Designing a minibinder against lumazine synthase

A lysine stands out on one helix of the target, 6,7-dimethyl-8-ribityllumazine synthase, offering both a charged tip and a long hydrocarbon stem. Around it lie valines, alanines and polar side chains, the surface met by a 66-residue minibinder.

Target sequence: MEHFEKGVVTKAGLNGTGLRVLIVHTRWNLPVVEALVKGTVNTLQAHGVEATNIVIKDVPGAYELPFASQSLLQSAKVPFDACISIGVLIKGSTMHFEYIADATSQGLMRVGLDTRIPVIFGVLTCLTEDQAFERAGLGRGPSKGHNHGEDWAQAAIEMALLNRG

Starting binder: DLNALLARVPNDRAIWQAASEAGFLIRYDAEGDPPTAELRYVGPDDPESLARAREFLRRLREYLEQ

Here is the predicted structure of the unmutated complex.
């Protein structure tokens, strides 16, 4: 069993110092979306990403996320190291829920591959409003839930570091 | 204006950490001319959480006006 423990890197070891991160978020379901953005920003900063290196832009809805992410990544004067695209889709309150979720997911995948900049899929697809609140850490039950923006921030740092080599 | 004062200290991690703990998002736009900041409360709306948010805003103003 001798050396298996020596190569383990915890998430506490992720160093985001010097990384520039783009966040693009939707305006639909804004209370949930802004809580997710807060969790994302807080976690980026906890890992060393400075506020002046976090750029936040907003778009009308999830369908606009792929175009905006690509356009902002490609037009940046100082390159971004990662993008986190954040939205919330709730079945029954989002017209064409399945089509928008699928188009957004595939579009964001292509943006990352085409730009060669990691794009983190930060779009919640929820069956209920309560699920959306819980996944933003705003749950009203005994558990407040977990803010998934924290996971997205950690993924963005990890992928940015991987891409730098 | 609190947002204007905040825009002058964009990388103060103590402020950003305290804001997050009090339920606030700081939206900083470093690319603007001038750069801007905006505090947005995005935390829970129960009385205890809102009281913590109000106390944070009071302390932040005192800190920035020194």
């Amino acid at each position: 069993m001798e050396h298996f423990e020596k190569g383990v890197v915890t998430k506490a070891g992720l160093n985001g110092t010097g990384l520039r991160v783009l966040i693009v978020h939707t305006r639909w379901n804004l209370p949930v979306v802004e809580a997710l953005v807060k969790g994302t920003v807080n976690t980026l900063q906890a890992h060393g990403v400075e506020a002046t290196n976090i750029v936040i832009k907003d778009v009308p809805g999830a369908y606009e996320l792929p175009f905006a992410s690509q356009s902002l990544l490609q037009s940046a004067k100082v390159p971004f190291d990662a993008c986190i695209s954040i939205g919330v889709l709730i079945k029954g309150s989002t017209m064409h829920f399945e089509y928008i979720a699928d188009a957004t997911s595939q579009g964001l995948m292509r943006v990352g591959l085409d730009t060669r900049i990691p794009v983190i899929f930060g779009v919640l697809t929820c069956l209920t409003e309560d699920q959306a609140f819980e996944r933003a850490g705003l749950g009203r039950g005994p558990s407040k839930g977990h803010n998934h923006g924290e996971d997205w921030a950690q993924a963005a740092i990890e992928m940015a570091l991987l891409n730098r080599g | 204006d609190l947002n204007a004062l905040l825009a002058r200290v964009p990388n103060d991690r103590a402020i950003w950490q305290a804001a997050s703990e009090a339920g606030f998002l700081i939206r900083y736009d470093a690319e603007g001319d001038p750069p801007t900041a905006e505090l947005r409360y995005v935390g829970p709306d129960d009385p205890e959480s809102l009281a913590r948010a109000r106390e944070f805003l009071r302390r932040l103003r005192e800190y920035l006006e020194q």

All structures and binding outcomes here are computed, not measured. Target residues are always labelled as such, and all others belong to the binder. Each design mutates the template, meaning the best design so far, and is compared with it.

Would ordering N11R/S20T give a better binder than the starting one?

Prediction: No, a worse binder. N11 hydrogen bonds to target E50, A51 and T52, and S20 to target K38 and N42. The mutant has no reliable placement. Longer or branched side chains may spoil these bonds, though neither mutation is tested alone.

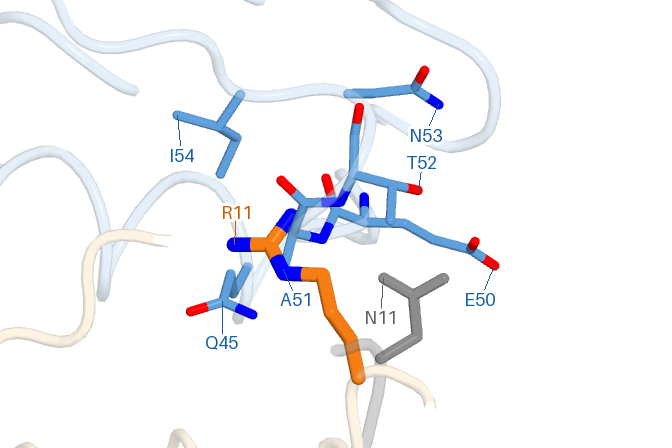
N11R overlaid on the template's pose near target E50, A51 and T52, with the old side chain gray, the new one orange and target residues blue. Only one of the repeated predictions is pictured each time, with dashes for its possible hydrogen bonds; a bond that most other predictions lack is treated as absent in the text.

Does P44L gain or lose affinity compared with the template?

Prediction: It gains affinity. The loop proline only grazes target L138, whereas leucine packs against it, plausibly burying more nonpolar surface. R27 also gains a salt bridge to target E34. This design becomes the template.

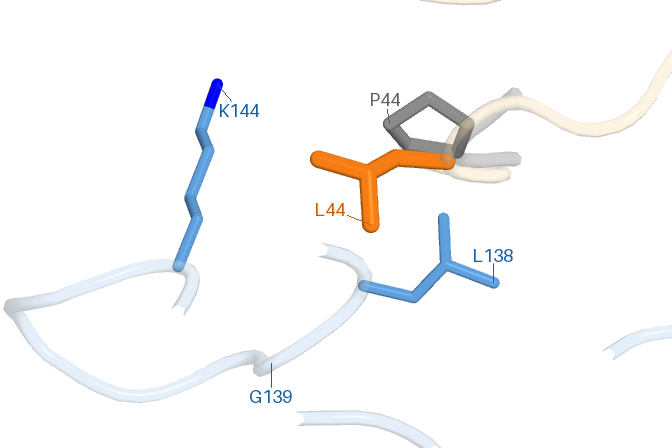
P44L beside target L138, G139 and K144.

Does L25R compromise recognition of the target?

Prediction: Yes, severely. L25, on the first strand, rests against target V37, K38 and V41. With arginine, no convincing complex forms, probably because a positive charge suits neither the valines nor the lysine.

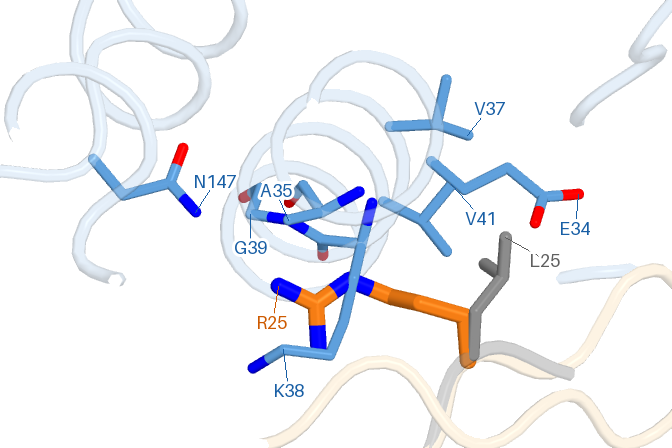
L25R overlaid on the template's pose near target V37, K38 and V41.

Is W16R a good or bad idea for binding?

Prediction: Bad idea; binding drops sharply. W16, on the second helix, covers target V41, Q45 and A51. Arginine leaves the binder's position uncertain, suggesting that a flexible, charged chain cannot replace the broad ring.

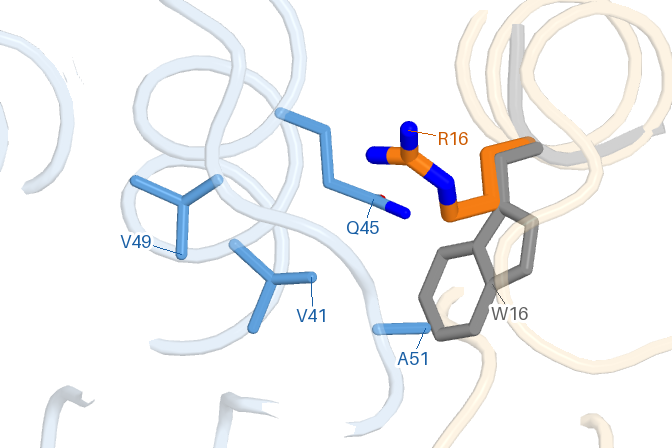
W16R overlaid on the template's pose near target V41, Q45 and A51.

What would you expect from V42F?

Prediction: Much weaker binding, likely. The loop valine nestles against target E34, A35 and K38. The mutant does not dock convincingly, perhaps because phenylalanine is too large for that space.

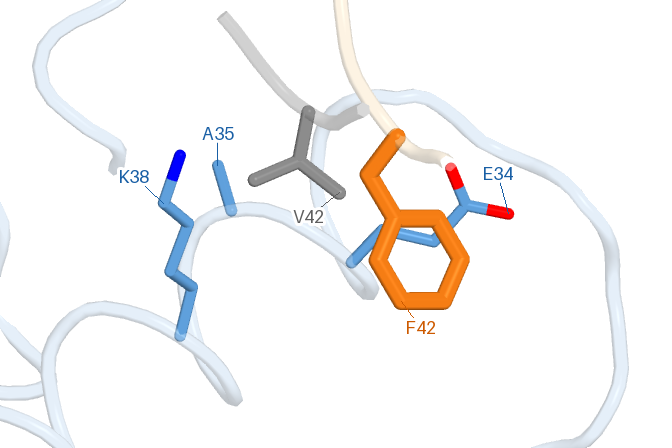
V42F beside target E34, A35 and K38.

Would L44M give a better binder?

Prediction: No, a worse one. Methionine merely brushes target L138 and G139, and S20 loses its hydrogen bond to target N42. Leucine's branched shape seems to fit target L138 better.

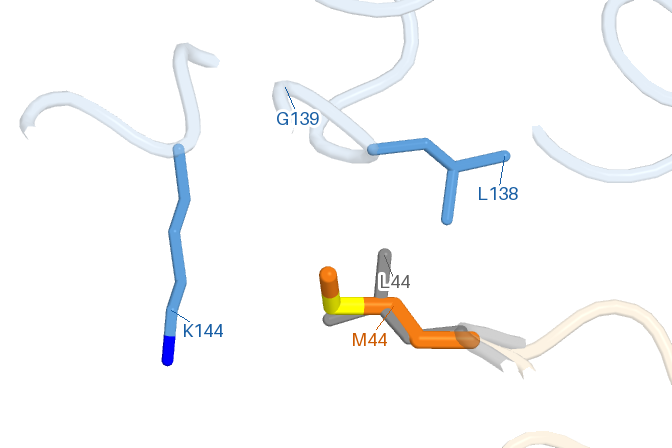
L44M beside target L138, G139 and K144.

Does W16R/L44P gain or lose affinity?

Prediction: It loses a great deal. The ring over target V41 and the leucine against target L138 both go, and no dependable pose remains. Each substitution is also unfavorable in its separate comparison.

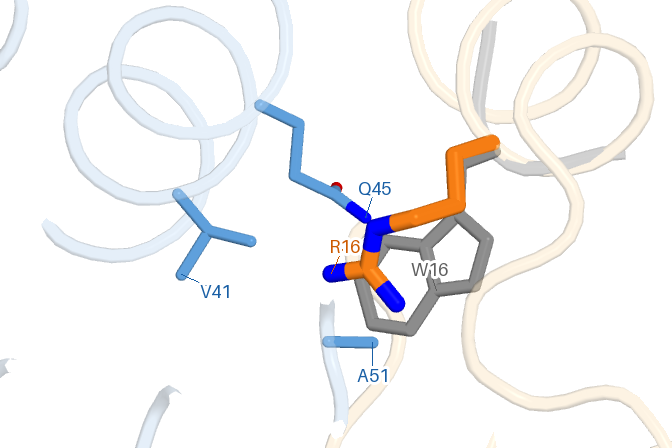
W16R overlaid on the template's pose beside target V41, Q45 and A51.

Does L25I compromise recognition?

Prediction: Yes, badly. Isoleucine is as nonpolar as leucine, yet the binder has no clear placement. Branching next to the backbone may fit poorly against target V37, K38 and V41, so hydrophobicity alone appears insufficient.

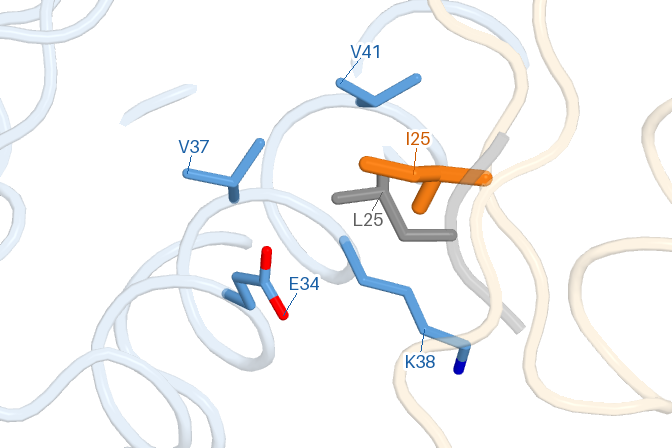
L25I beside target V37, K38 and V41.

E31L/L44F: good idea or bad idea?

Prediction: Bad idea; binding falls steeply. In the template, loop residue E31 forms a salt bridge with target R20 and touches target V55, while L44 meets target L138. The mutant's pose is unreliable, and either the lost charge or the added bulk could be responsible.

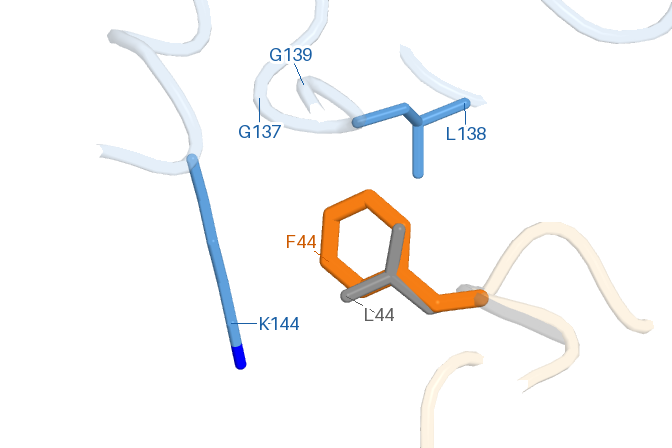
L44F overlaid on the template's pose near target L138 and K144.

What would you expect if W16Y/D45H were applied?

Prediction: Stronger binding, probably. Tyrosine keeps tryptophan's contacts with target V41, Q45 and A51, while loop position 45 has no lasting contact before or after. Y28 gains packing against target A51, and S20 loses its hydrogen bond to target N42. These contacts do not clearly explain the gain. Both mutations enter the template.

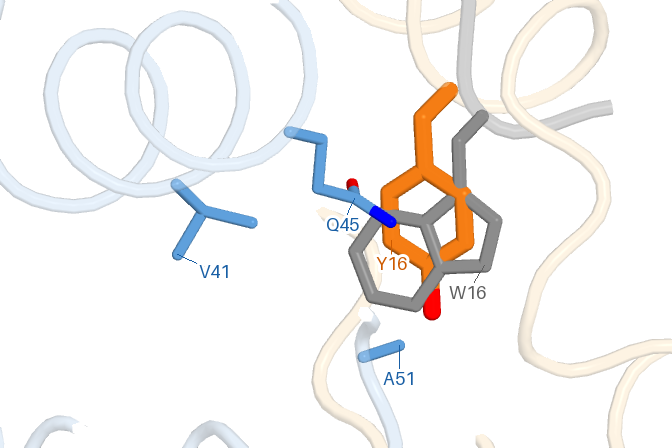
W16Y beside target V41, Q45 and A51.

Would ordering Y28S/A30L improve on the template?

Prediction: No, it gives a far worse binder. Strand residue Y28 lies against target A51 and T52, and loop residue A30 skims target T52. No trustworthy complex emerges. Serine may leave a gap, or leucine may crowd the surface.

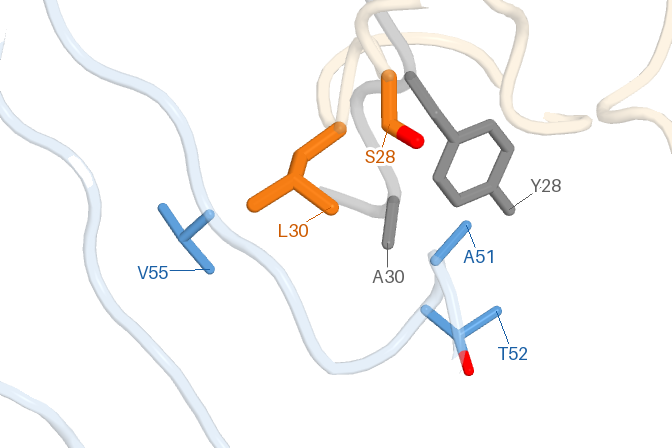
Y28S/A30L overlaid on the template's pose near target A51, T52 and V55.

Does Y16W/R40V gain or lose affinity?

Prediction: It loses heavily. Valine cannot keep the salt bridge from strand residue R40 to target E34, and the docking becomes uncertain. Since tryptophan serves in earlier templates, R40V is the likelier cause, though it is not isolated.

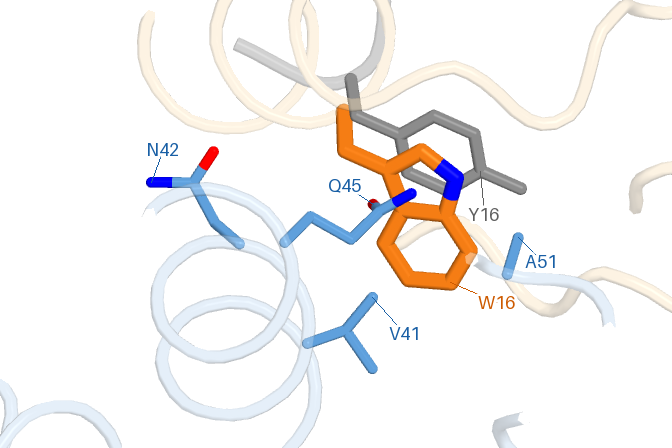
Y16W overlaid on the template's pose near target V41, Q45 and A51.

Does R13A/V42F compromise recognition?

Prediction: Yes, greatly. In the template, helix residue R13 leans on target Q45, and V42 on target E34, A35 and K38. The mutant finds no settled position. V42F is damaging alone, so this says little about R13A.

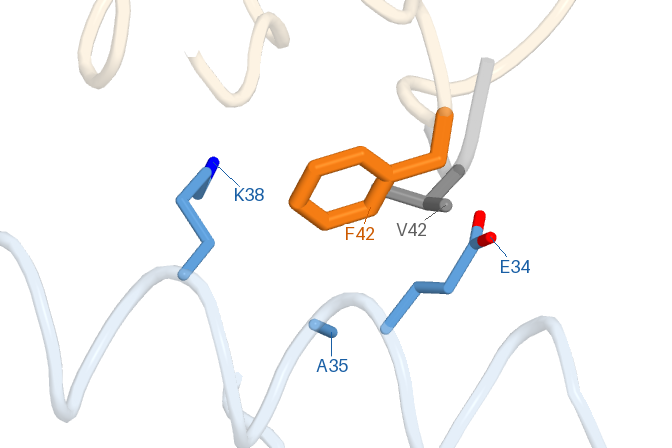
V42F near target E34, A35 and K38.

Is P10Y/Y16S a good or bad idea?

Prediction: Bad idea; binding is far weaker. Loop residue P10 sits against target T52, and Y16 against target V41, Q45 and A51. The mutant cannot be placed reliably. Losing the ring at 16 is a plausible cause, but replacing the rigid proline may also matter.

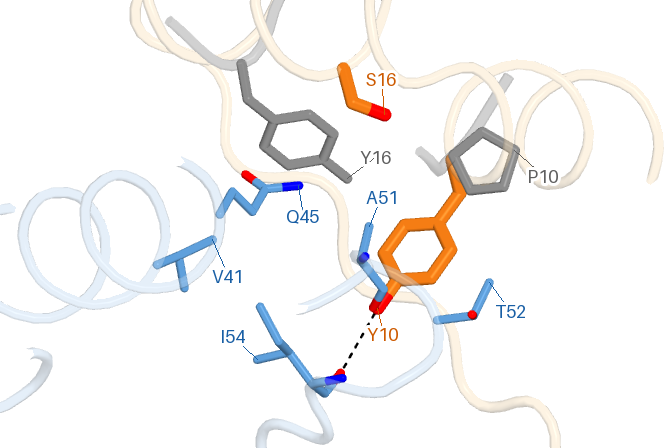
P10Y/Y16S beside target V41, Q45, A51 and T52.

What should you expect from Y16F/V42A?

Prediction: Much weaker binding, likely. Position 16 loses its hydroxyl, position 42 has less side chain to offer target E34, A35 and K38, and the pose is doubtful. Together with V42F, this hints that valine's size matters, although Y16F may share the blame.

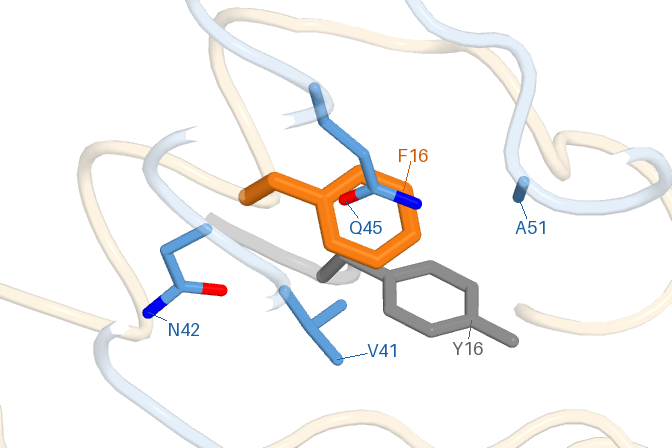
Y16F beside target V41, Q45 and A51.

Would L25F/R52A give a better binder?

Prediction: Yes, a better binder. In this template L25 contacts target E34, V37 and K38; phenylalanine keeps the latter two and reaches target I56. Position 52, on the third helix, makes no stable contact either way. R27 gains packing against target I56, and E31 against target V55. Meanwhile Y16 leaves target V41 and A51, and R27 loses its salt bridge to target E34. The ring may seat the binder closer to the target's strand, but R52A could contribute. Both mutations are carried forward.

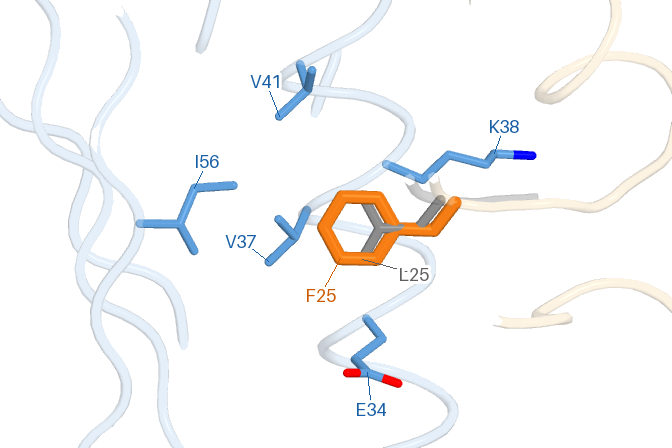
L25F beside target V37, K38 and I56.

Does R13K/E31A gain or lose affinity?

Prediction: It loses a lot. R13 packs against target G48, which lysine only grazes. Alanine gives up E31's contact with target V55 and its salt bridge, now to target K57. Either loss could account for the drop.

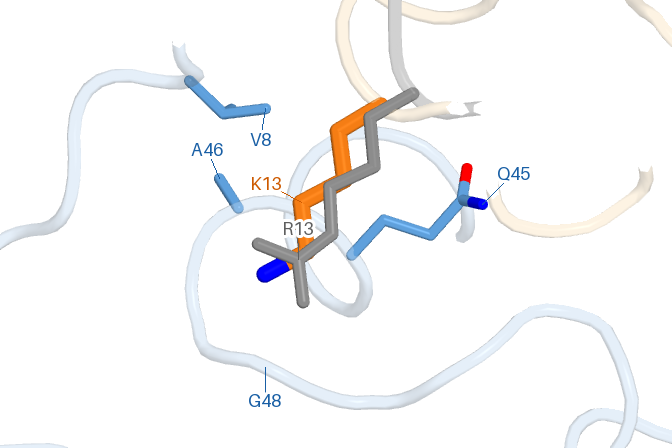
R13K beside target Q45, A46 and G48.

Does H45D compromise recognition?

Prediction: No, recognition is essentially unaffected. Neither residue holds a contact with the target, although R27 loses its packing against target I56. The template keeps H45. This reversal suggests that W16Y drives the earlier gain from W16Y/D45H.

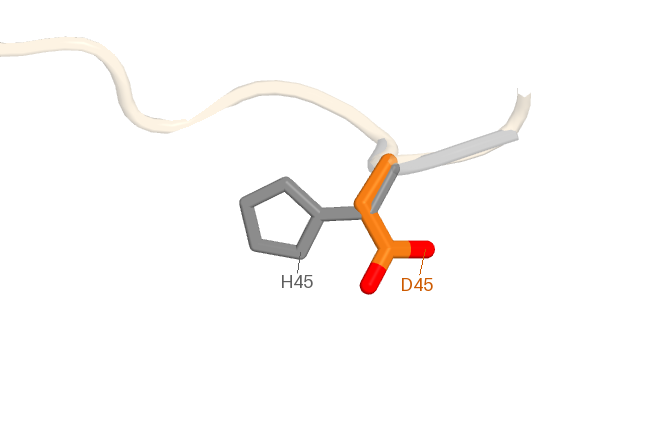
H45D, with no target residue near enough to draw.

Y16H/G43F: good idea or bad idea?

Prediction: Bad idea; binding drops markedly. Histidine keeps the packing against target Q45 and adds a hydrogen bond to it, while loop position 43 still only brushes target L138. R27 gains a salt bridge to target D58. However, S20 loses packing against target K38, F25 leaves target I56, and E31 loses its salt bridge to target K57. The new polar contacts apparently do not repay these losses.

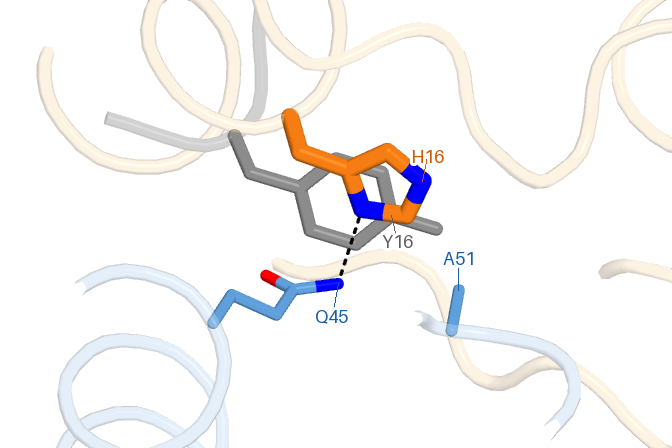
Y16H beside target Q45 and A51.

The best design overall is W16Y/L25F/P44L/D45H/R52A. It is predicted to bind far better than the starting binder, and its interface is modelled with confidence.

Final binder: DLNALLARVPNDRAIYQAASEAGFFIRYDAEGDPPTAELRYVGLHDPESLAAAREFLRRLREYLEQ

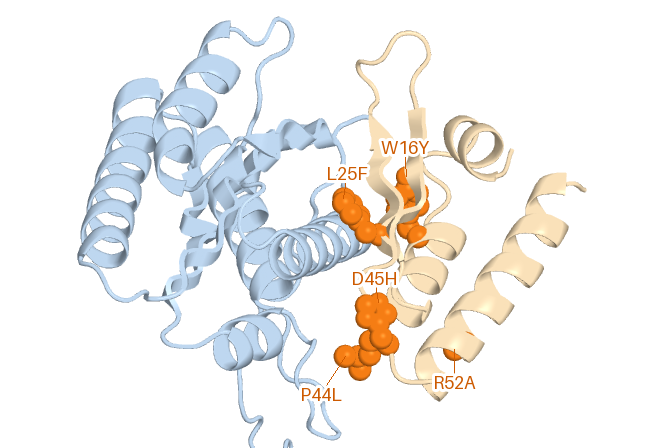
The final complex, with the target pale blue, the binder pale orange and side chains that differ from the start as orange spheres.

The predictions favor well-fitted packing around target K38: leucine or, apparently better, phenylalanine at 25, and a compact valine at 42. They also favor tyrosine at 16 against target Q45, with tryptophan workable, and leucine at 44 against target L138.

Around that core, the favored design keeps hydrogen bonds from N11, S20 and R27, salt bridges from E31 to target K57 and from R40 to target E34, and packing from P10, R13 and Y28. Support for these is less direct, since none is mutated alone. Position 45 accepts either histidine or aspartate. The predictions advise against arginine at 16 or 25, isoleucine at 25, phenylalanine at 42, and methionine or proline at 44.